# Side-chain replacements in a minibinder for ketosteroid isomerase

A phenylalanine on a β-strand sits at the heart of this site on ketosteroid isomerase from Pseudomonas, with a helix alongside it and polar and acidic residues nearby. The design set against it is a 76-residue minibinder.

Target sequence: MNGQANFEFAQDFLQKLGSGDAEALALLFAENANWEIAGDVGALPWLGKQQGKEAIVNFVRDTATLLTSESFTVQDILANEHRAMILGALASRVNATGKLIETSFVLVLEISNGLISSFKMLEDTFAVSQAARG

Starting binder sequence: MKKLKIRNISDASEEDVEEFFEQLIKKYFGGKASFYMEDGYAIVFAEDKDEFIEAVIEFQEQFPVNVMWIVQQVPN

That phenylalanine is the target's F72. Its strand includes S69 through Q75, and the neighbouring helix carries Q11, L14, Q15 and G18. All structures and binding effects here are computed, and only experiments could confirm them. The starting binder cannot be placed on the target with confidence, and each trial modifies the best design so far.

## Trial 1: K49A and E61N

With K49A and E61N, both in the binder's second helix, the design ranks worse than the start. The replacements remove a positive and a negative charge. Neither version has a reliable position on the target, so contacts cannot explain the difference, and the starting sequence stays.

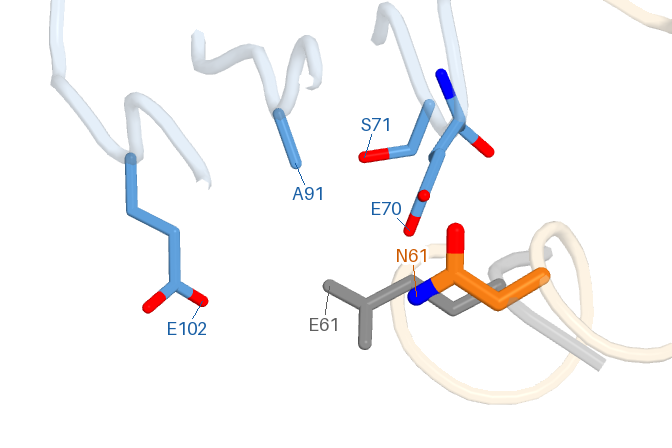
E61N near target E70, S71, A91 and E102, with the old side chain in gray, the new one in orange and target residues in blue. In every panel, a dashed line is a polar contact in that particular model; the discussion ignores those that don't recur across predictions.

## Trial 2: E61K

E61K, a charge reversal in helix 2, is predicted to improve binding greatly. The binder now takes up a well-defined position, with K61 forming a salt bridge to target E102. A likely explanation is that glutamate is repelled by this acidic patch, while lysine has the charge and reach to pair with it. E61K is carried forward.

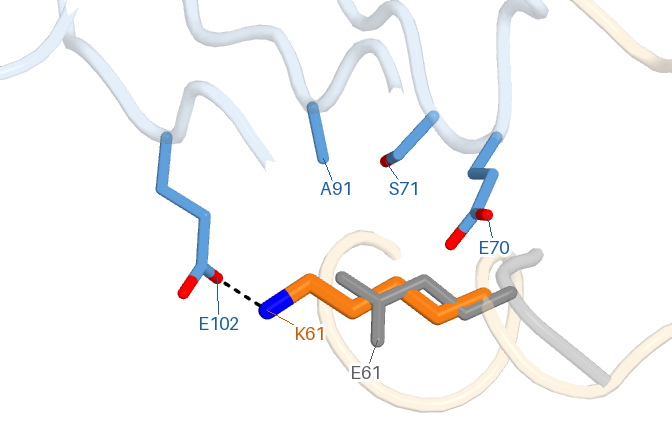
E61K beside target E70, S71, A91 and E102.

## Trial 3: I9S and W69I

Together, I9S and W69I give a far poorer predicted binder. In the best design so far, the binder's loop residue I9 rests against target L14, Q15 and G18. Its W69, in strand 4, lies against target T73 and pairs through backbone hydrogen bonds with F72 and V74. The variant has no dependable placement. Both replacements shrink a nonpolar surface, and either could be responsible.

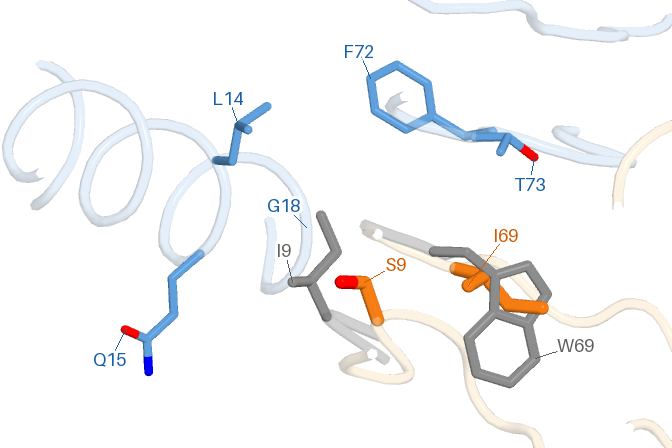
I9S and W69I with target L14, Q15, G18, F72 and T73.

## Trial 4: I9L and V71L

The pair I9L and V71L ranks far worse. Beforehand, binder I9 meets the target helix, and V71 in strand 4 bonds backbone to backbone with target V74. Afterwards, the arrangement of the complex is uncertain. Both positions remain hydrophobic, so shape may be the issue: leucine branches farther from the backbone than isoleucine or valine and favors strands less.

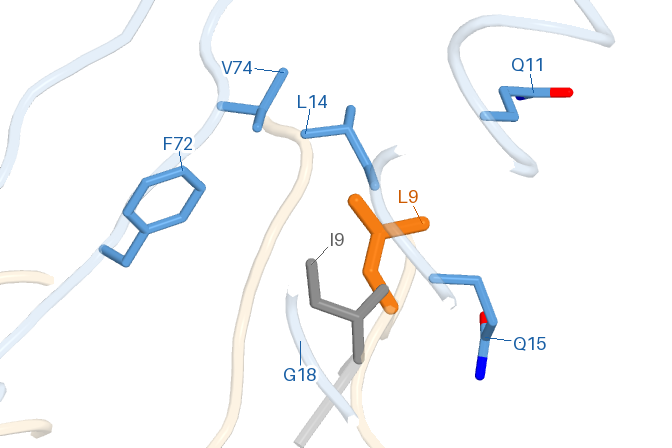
I9L among target Q11, L14, Q15, G18, F72 and V74.

## Trial 5: I9V and I53V

Combining I9V with I53V is predicted to be very harmful. Each replacement trims one carbon, at the binder loop that meets target L14, Q15 and G18 and at the helix 2 position that leans on target Q75. The binder no longer docks convincingly. Isoleucine's extra reach may matter at one or both places.

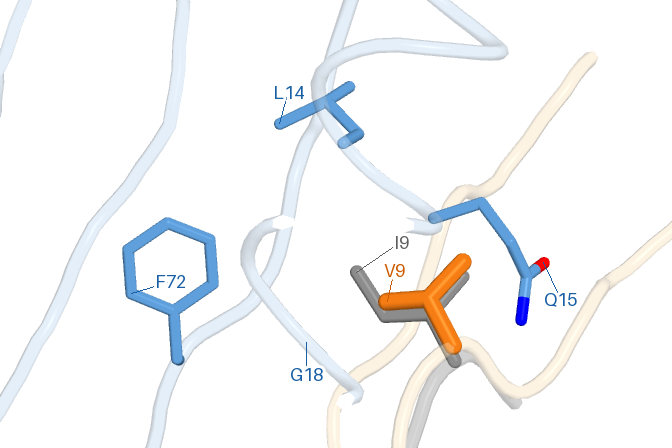
I9V next to target L14, Q15, G18 and F72.

## Trial 6: K61M

With K61M, the design is predicted to bind worse. Methionine, long and flexible but uncharged, settles against target A91 and gives up the salt bridge to E102. A close approach between the negative charges of binder E58 and target E102 also disappears. Apparently neither that relief nor the new packing repays the lost charge pair, and K61 stays.

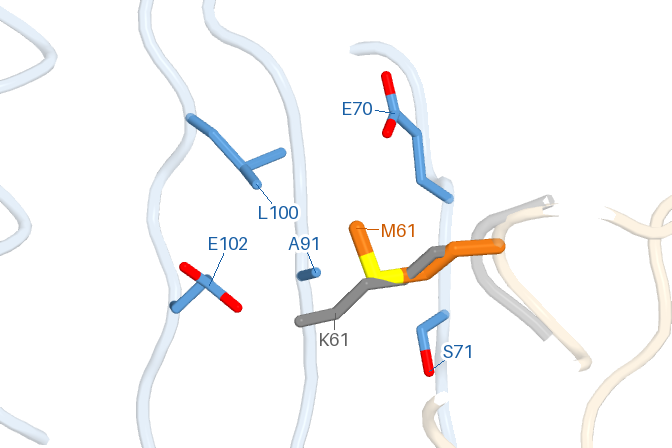
K61M with target E70, S71, A91, L100 and E102.

## Trial 7: N66L

N66L is predicted to impair binding severely. This binder loop residue only grazes target S69, yet with leucine there the binder has no clear position. So faint a contact does not explain the result. Asparagine can adopt backbone angles that leucine disfavors, so it may help shape the loop.

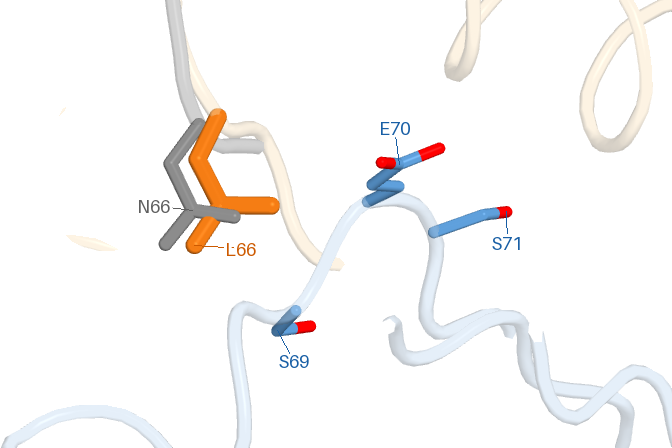
N66L near target S69, E70 and S71.

## Trial 8: Q60R and M68K

The design carrying Q60R and M68K ranks far worse. Binder Q60, in helix 2, hydrogen-bonds to target S71, T73 and the backbone of F72, while the binder's loop residue M68 nestles against target G18 and F72. No trustworthy placement survives the replacements. Arginine may be too long for the polar network, or lysine may bring a charge into a nonpolar contact.

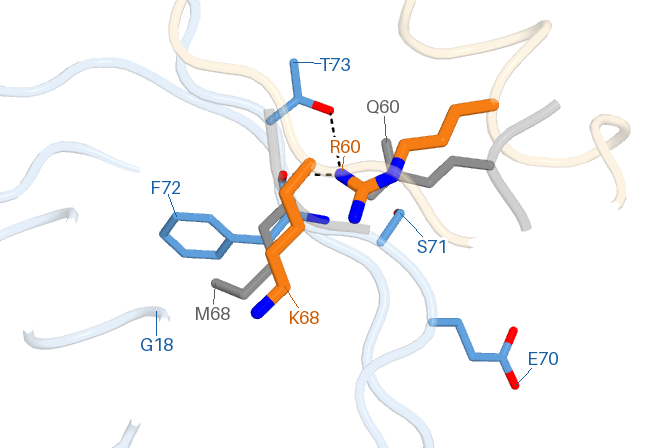
Q60R and M68K with target G18, E70, S71, F72 and T73.

## Trial 9: I57V and V71G

A much poorer predicted binder results from I57V with V71G. The original residues both make backbone hydrogen bonds, binder I57 in helix 2 to target S71 and binder V71 to target V74. The variant cannot be positioned reliably. Glycine's flexibility could loosen strand 4, although the shorter side chain at 57 may contribute too.

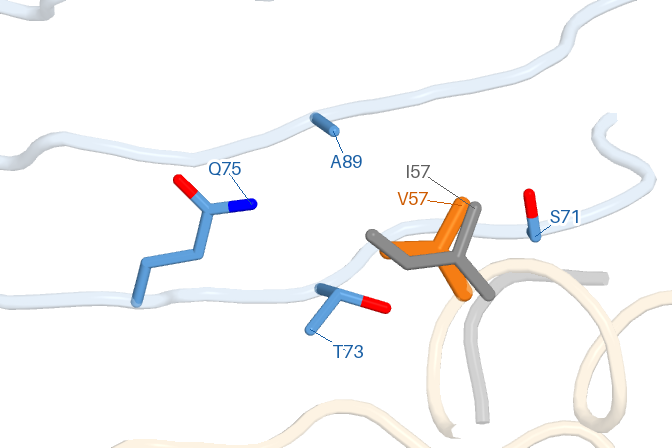
I57V beside target S71, T73, Q75 and A89.

## Trial 10: I57Y

On its own, I57Y is predicted to be strongly harmful. The complex in which binder I57 bonds through its backbone to target S71 gives way to an uncertain one. Tyrosine offers the same backbone groups, which suggests that its large ring fits badly between helix 2 and the target strand.

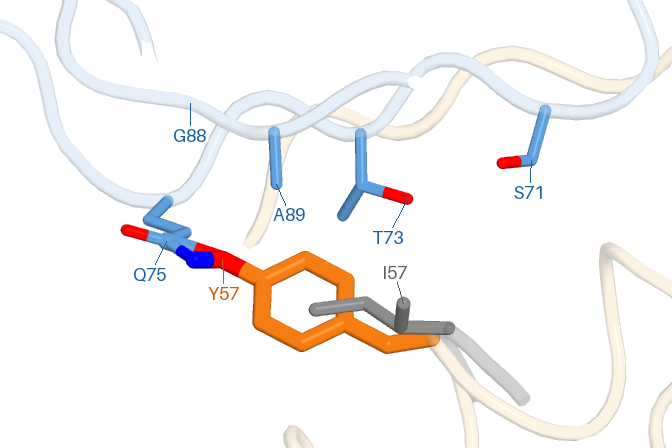
I57Y among target S71, T73, Q75, G88 and A89.

## Trial 11: S10Q and D11K

The adjacent loop replacements S10Q and D11K are predicted to be helpful. Binder S10 only brushes target G18, whereas the longer Q10 lies against it. Position 11 has no lasting target contact as either aspartate or lysine.

Elsewhere, binder R7 gains a hydrogen bond to target Q11, binder K49 bonds to the backbone of target Q75, and binder V67 meets target S69. Binder I57 and Q60 lose their bonds to target S71, and binder E58 is no longer close to target E102. The benefit could come from the loop contact, the altered charge or this wider shift. Both replacements join E61K in the best design so far.

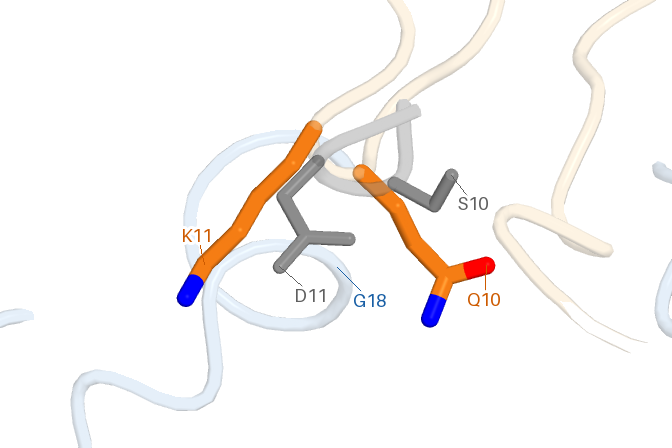
S10Q and D11K near target G18.

## Trial 12: W69F

W69F, in strand 4, ranks worse than the best design so far. Phenylalanine keeps tryptophan's backbone pairing with target F72 and V74, so the differences lie elsewhere. Binder I57 gains contacts with target S71 and T73, and binder Q60 bonds to the backbone of target F72. Meanwhile, binder R7, Q10 and V67 lose contacts with target Q11, G18 and S69, respectively. The smaller ring may seat the binder less favorably in this sequence context.

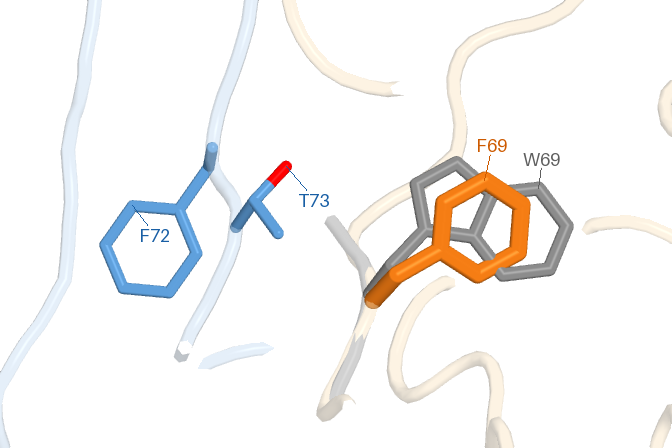
W69F alongside target F72 and T73.

## Trial 13: I9T and W69F

When I9T accompanies W69F, the design is predicted to bind far worse. Binder I9 had covered target L14 and G18, and W69 had paired with the target strand, but now the whole placement is in doubt. W69F alone costs less, which points to I9T for the additional harm. Threonine is branched like isoleucine but smaller and polar, probably a poor match for target L14.

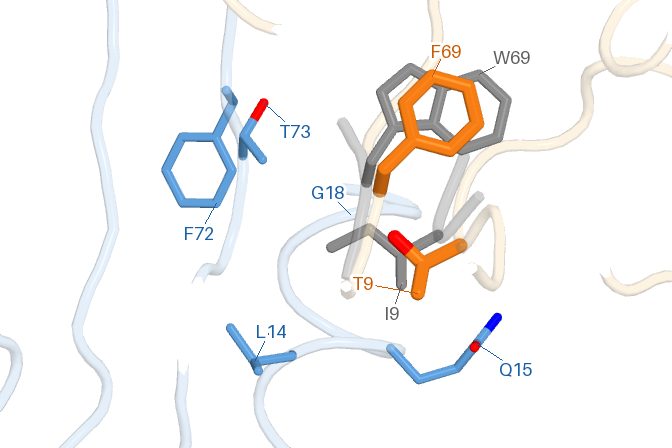
I9T and W69F with target L14, Q15, G18, F72 and T73.

## Trial 14: I9Q and Q60H

Pairing I9Q with Q60H is predicted to impair binding greatly. In the best design so far, binder I9 sits on target L14 and G18, while binder Q60 just skims target E70. The variant finds no convincing docking position. A polar amide plausibly suits the L14 patch less than isoleucine does, but histidine's share cannot be separated out.

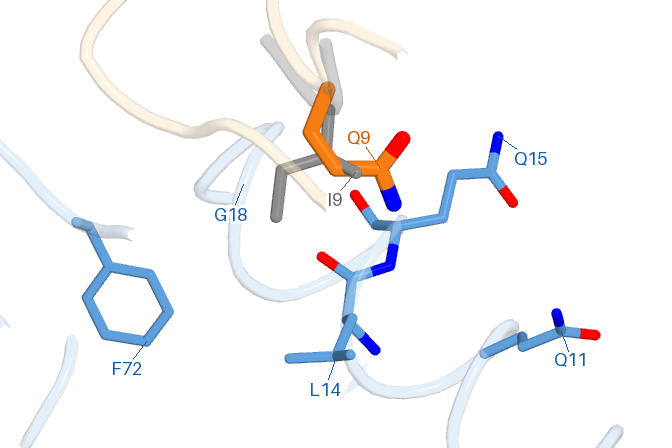
I9Q among target Q11, L14, Q15, G18 and F72.

## Trial 15: V67M

V67M makes a far poorer predicted binder. From the loop before strand 4, binder V67 fits against target S69, E70 and S71 and pairs with the backbone of F72. Methionine retains only a glancing contact with F72. The neighbouring binder M68 also leaves target G18, although binder I57 regains its bond to target S71. Compact valine seems to let this loop lie close to the target strand.

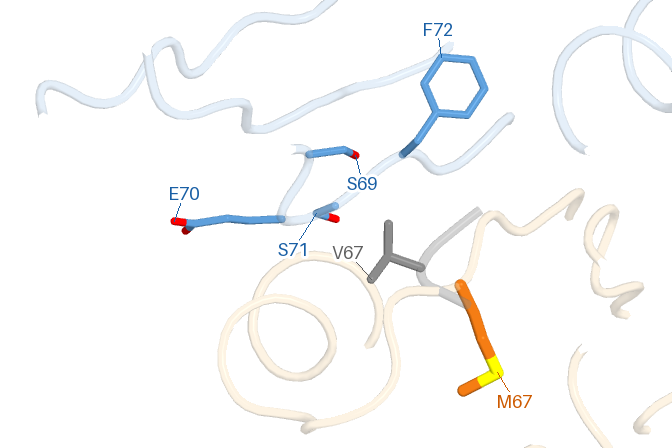
V67M beside target S69, E70, S71 and F72.

## Trial 16: I9T and I57N

With I9T and I57N, the design ranks far worse. Binder position 9 trades its packing against target L14 and G18 for contact with Q15. At binder position 57, light contacts with target S71, T73 and Q75 become a hydrogen bond to T73. A new hydrogen bond need not be a net gain, because polar groups must shed water to form it, and here it may fail to offset lost nonpolar packing.

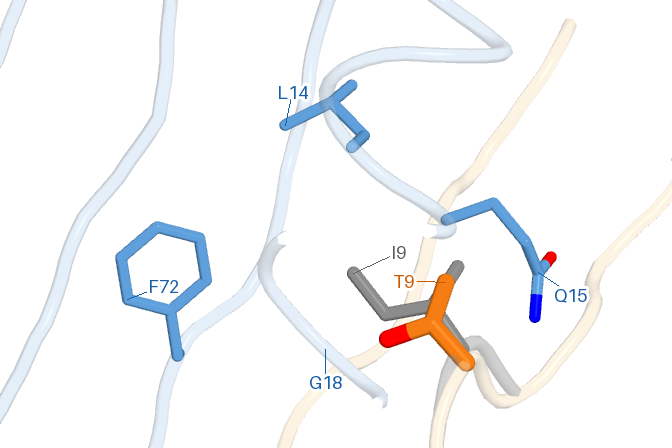
I9T next to target L14, Q15, G18 and F72.

## Trial 17: V56L and W69F

The combination of V56L and W69F is predicted to bind better. Binder V56, in helix 2, has no persistent target contact, while leucine just reaches target T73. Binder F69 preserves the backbone pairing with target F72 and V74. Hydrogen bonds return from binder I57 to target S71 and from binder Q60 to target F72. On the other side, binder E58 again nears target E102, and binder Q10, K49 and V67 lose contacts with target G18, Q75 and S69, respectively.

Since W69F alone ranks worse on the same background, V56L makes the difference, at least alongside F69. Its faint target contact hardly explains this; perhaps the larger leucine complements the smaller ring within the binder. Both replacements are carried forward.

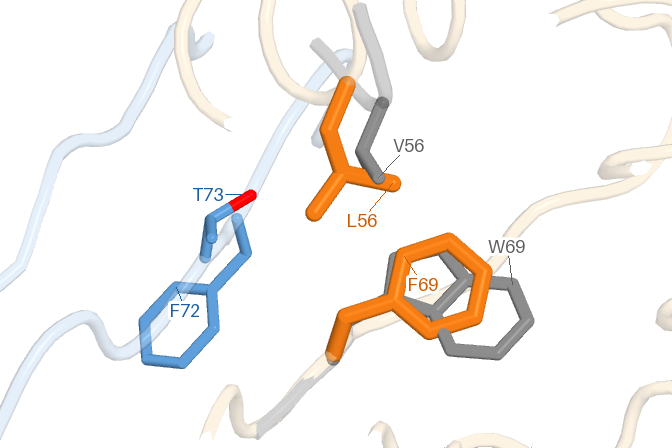
V56L and W69F with target F72 and T73.

## Trial 18: K61Y

K61Y is predicted to be very harmful. Binder K61 lies against target E70, bonds to its backbone and forms the salt bridge with E102. Tyrosine spreads over target E70, S71 and A91 and hydrogen-bonds to E102. Binder I57 also gains packing against target T73, and binder E58 no longer crowds E102. These gains appear to be a poor exchange for the charge pair and the backbone bond.

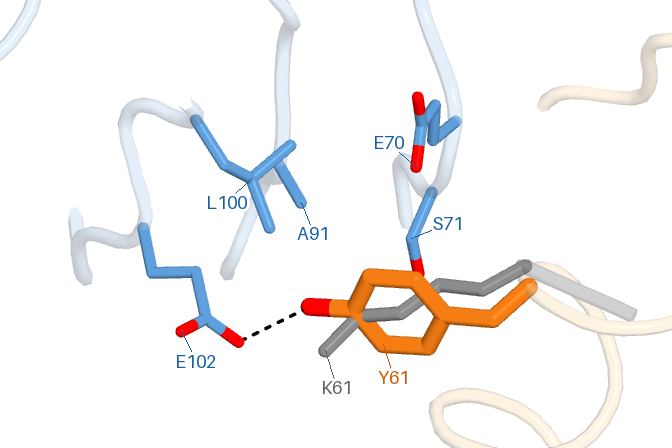
K61Y among target E70, S71, A91, L100 and E102.

## Trial 19: K61R and V67I

The variant with K61R and V67I ranks far worse. Arginine forms its salt bridge with target E70 instead of E102, loses the backbone bond to E70 and approaches the target's positive R93. Binder position 67 only brushes target F72 with either side chain. Binder I9 gains contact with F72 and binder E58 moves clear of E102, but binder R7 loses its bond to target Q11. The misplaced charge is a plausible cause, though V67I may share the blame.

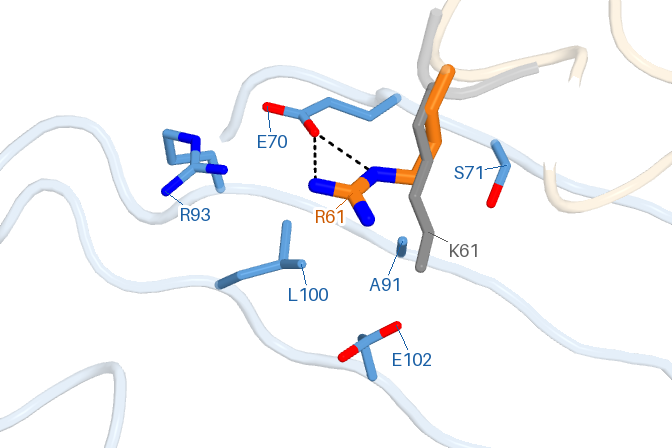
K61R with target E70, S71, A91, R93, L100 and E102.

## The best design overall

The design from trial 17 ranks highest and is a far better predicted binder than the start, with a confidently modelled interface. It carries S10Q, D11K, V56L, E61K and W69F.

Final binder sequence: MKKLKIRNIQKASEEDVEEFFEQLIKKYFGGKASFYMEDGYAIVFAEDKDEFIEALIEFQKQFPVNVMFIVQQVPN

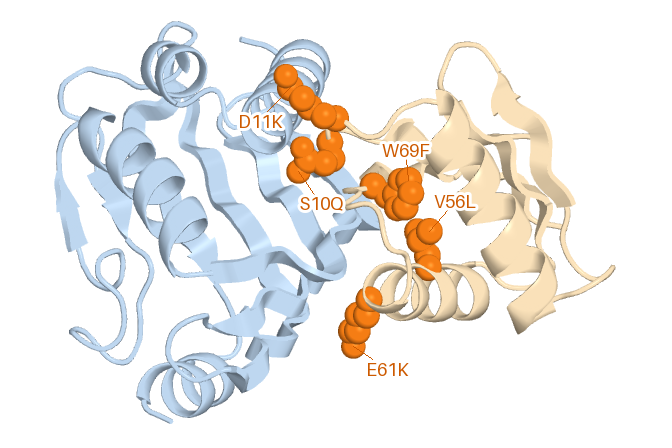
The whole final complex, with the target in pale blue, the binder in pale orange and side chains that differ from the start as orange spheres.

## What this target wants from a binder

The predictions favor a binder strand that pairs with the target's own, here through the backbones of binder F69 and V71 against target F72 and V74. Nonpolar side chains flank this pairing, with binder M68 on target F72 and binder I70 on target L14 and V74. An aromatic residue suits binder position 69, with phenylalanine coming out ahead only alongside L56.

Against the target helix, the favored designs keep isoleucine at binder position 9, and in the final one binder R7 hydrogen-bonds to target Q11 and Q15. Every variant lacking I9 ranks far worse, although each also carries another replacement.

Along helix 2, the clearest preference is lysine at binder position 61, within reach of target E102. Glutamate, methionine and tyrosine all rank below it, as does arginine when paired with V67I. Binder I53 rests on target Q75, while binder I57 and Q60 supply hydrogen bonds to the stretch from target S71 to T73.

The predictions argue against tyrosine at binder position 57, leucine at 66 and methionine at 67. Less directly, the paired replacements warn against positive charges at 60 and 68 and against glycine or leucine at 71. Overall, they favor side chains whose shape keeps the binder close to the target strand and whose charge meets a suitable partner.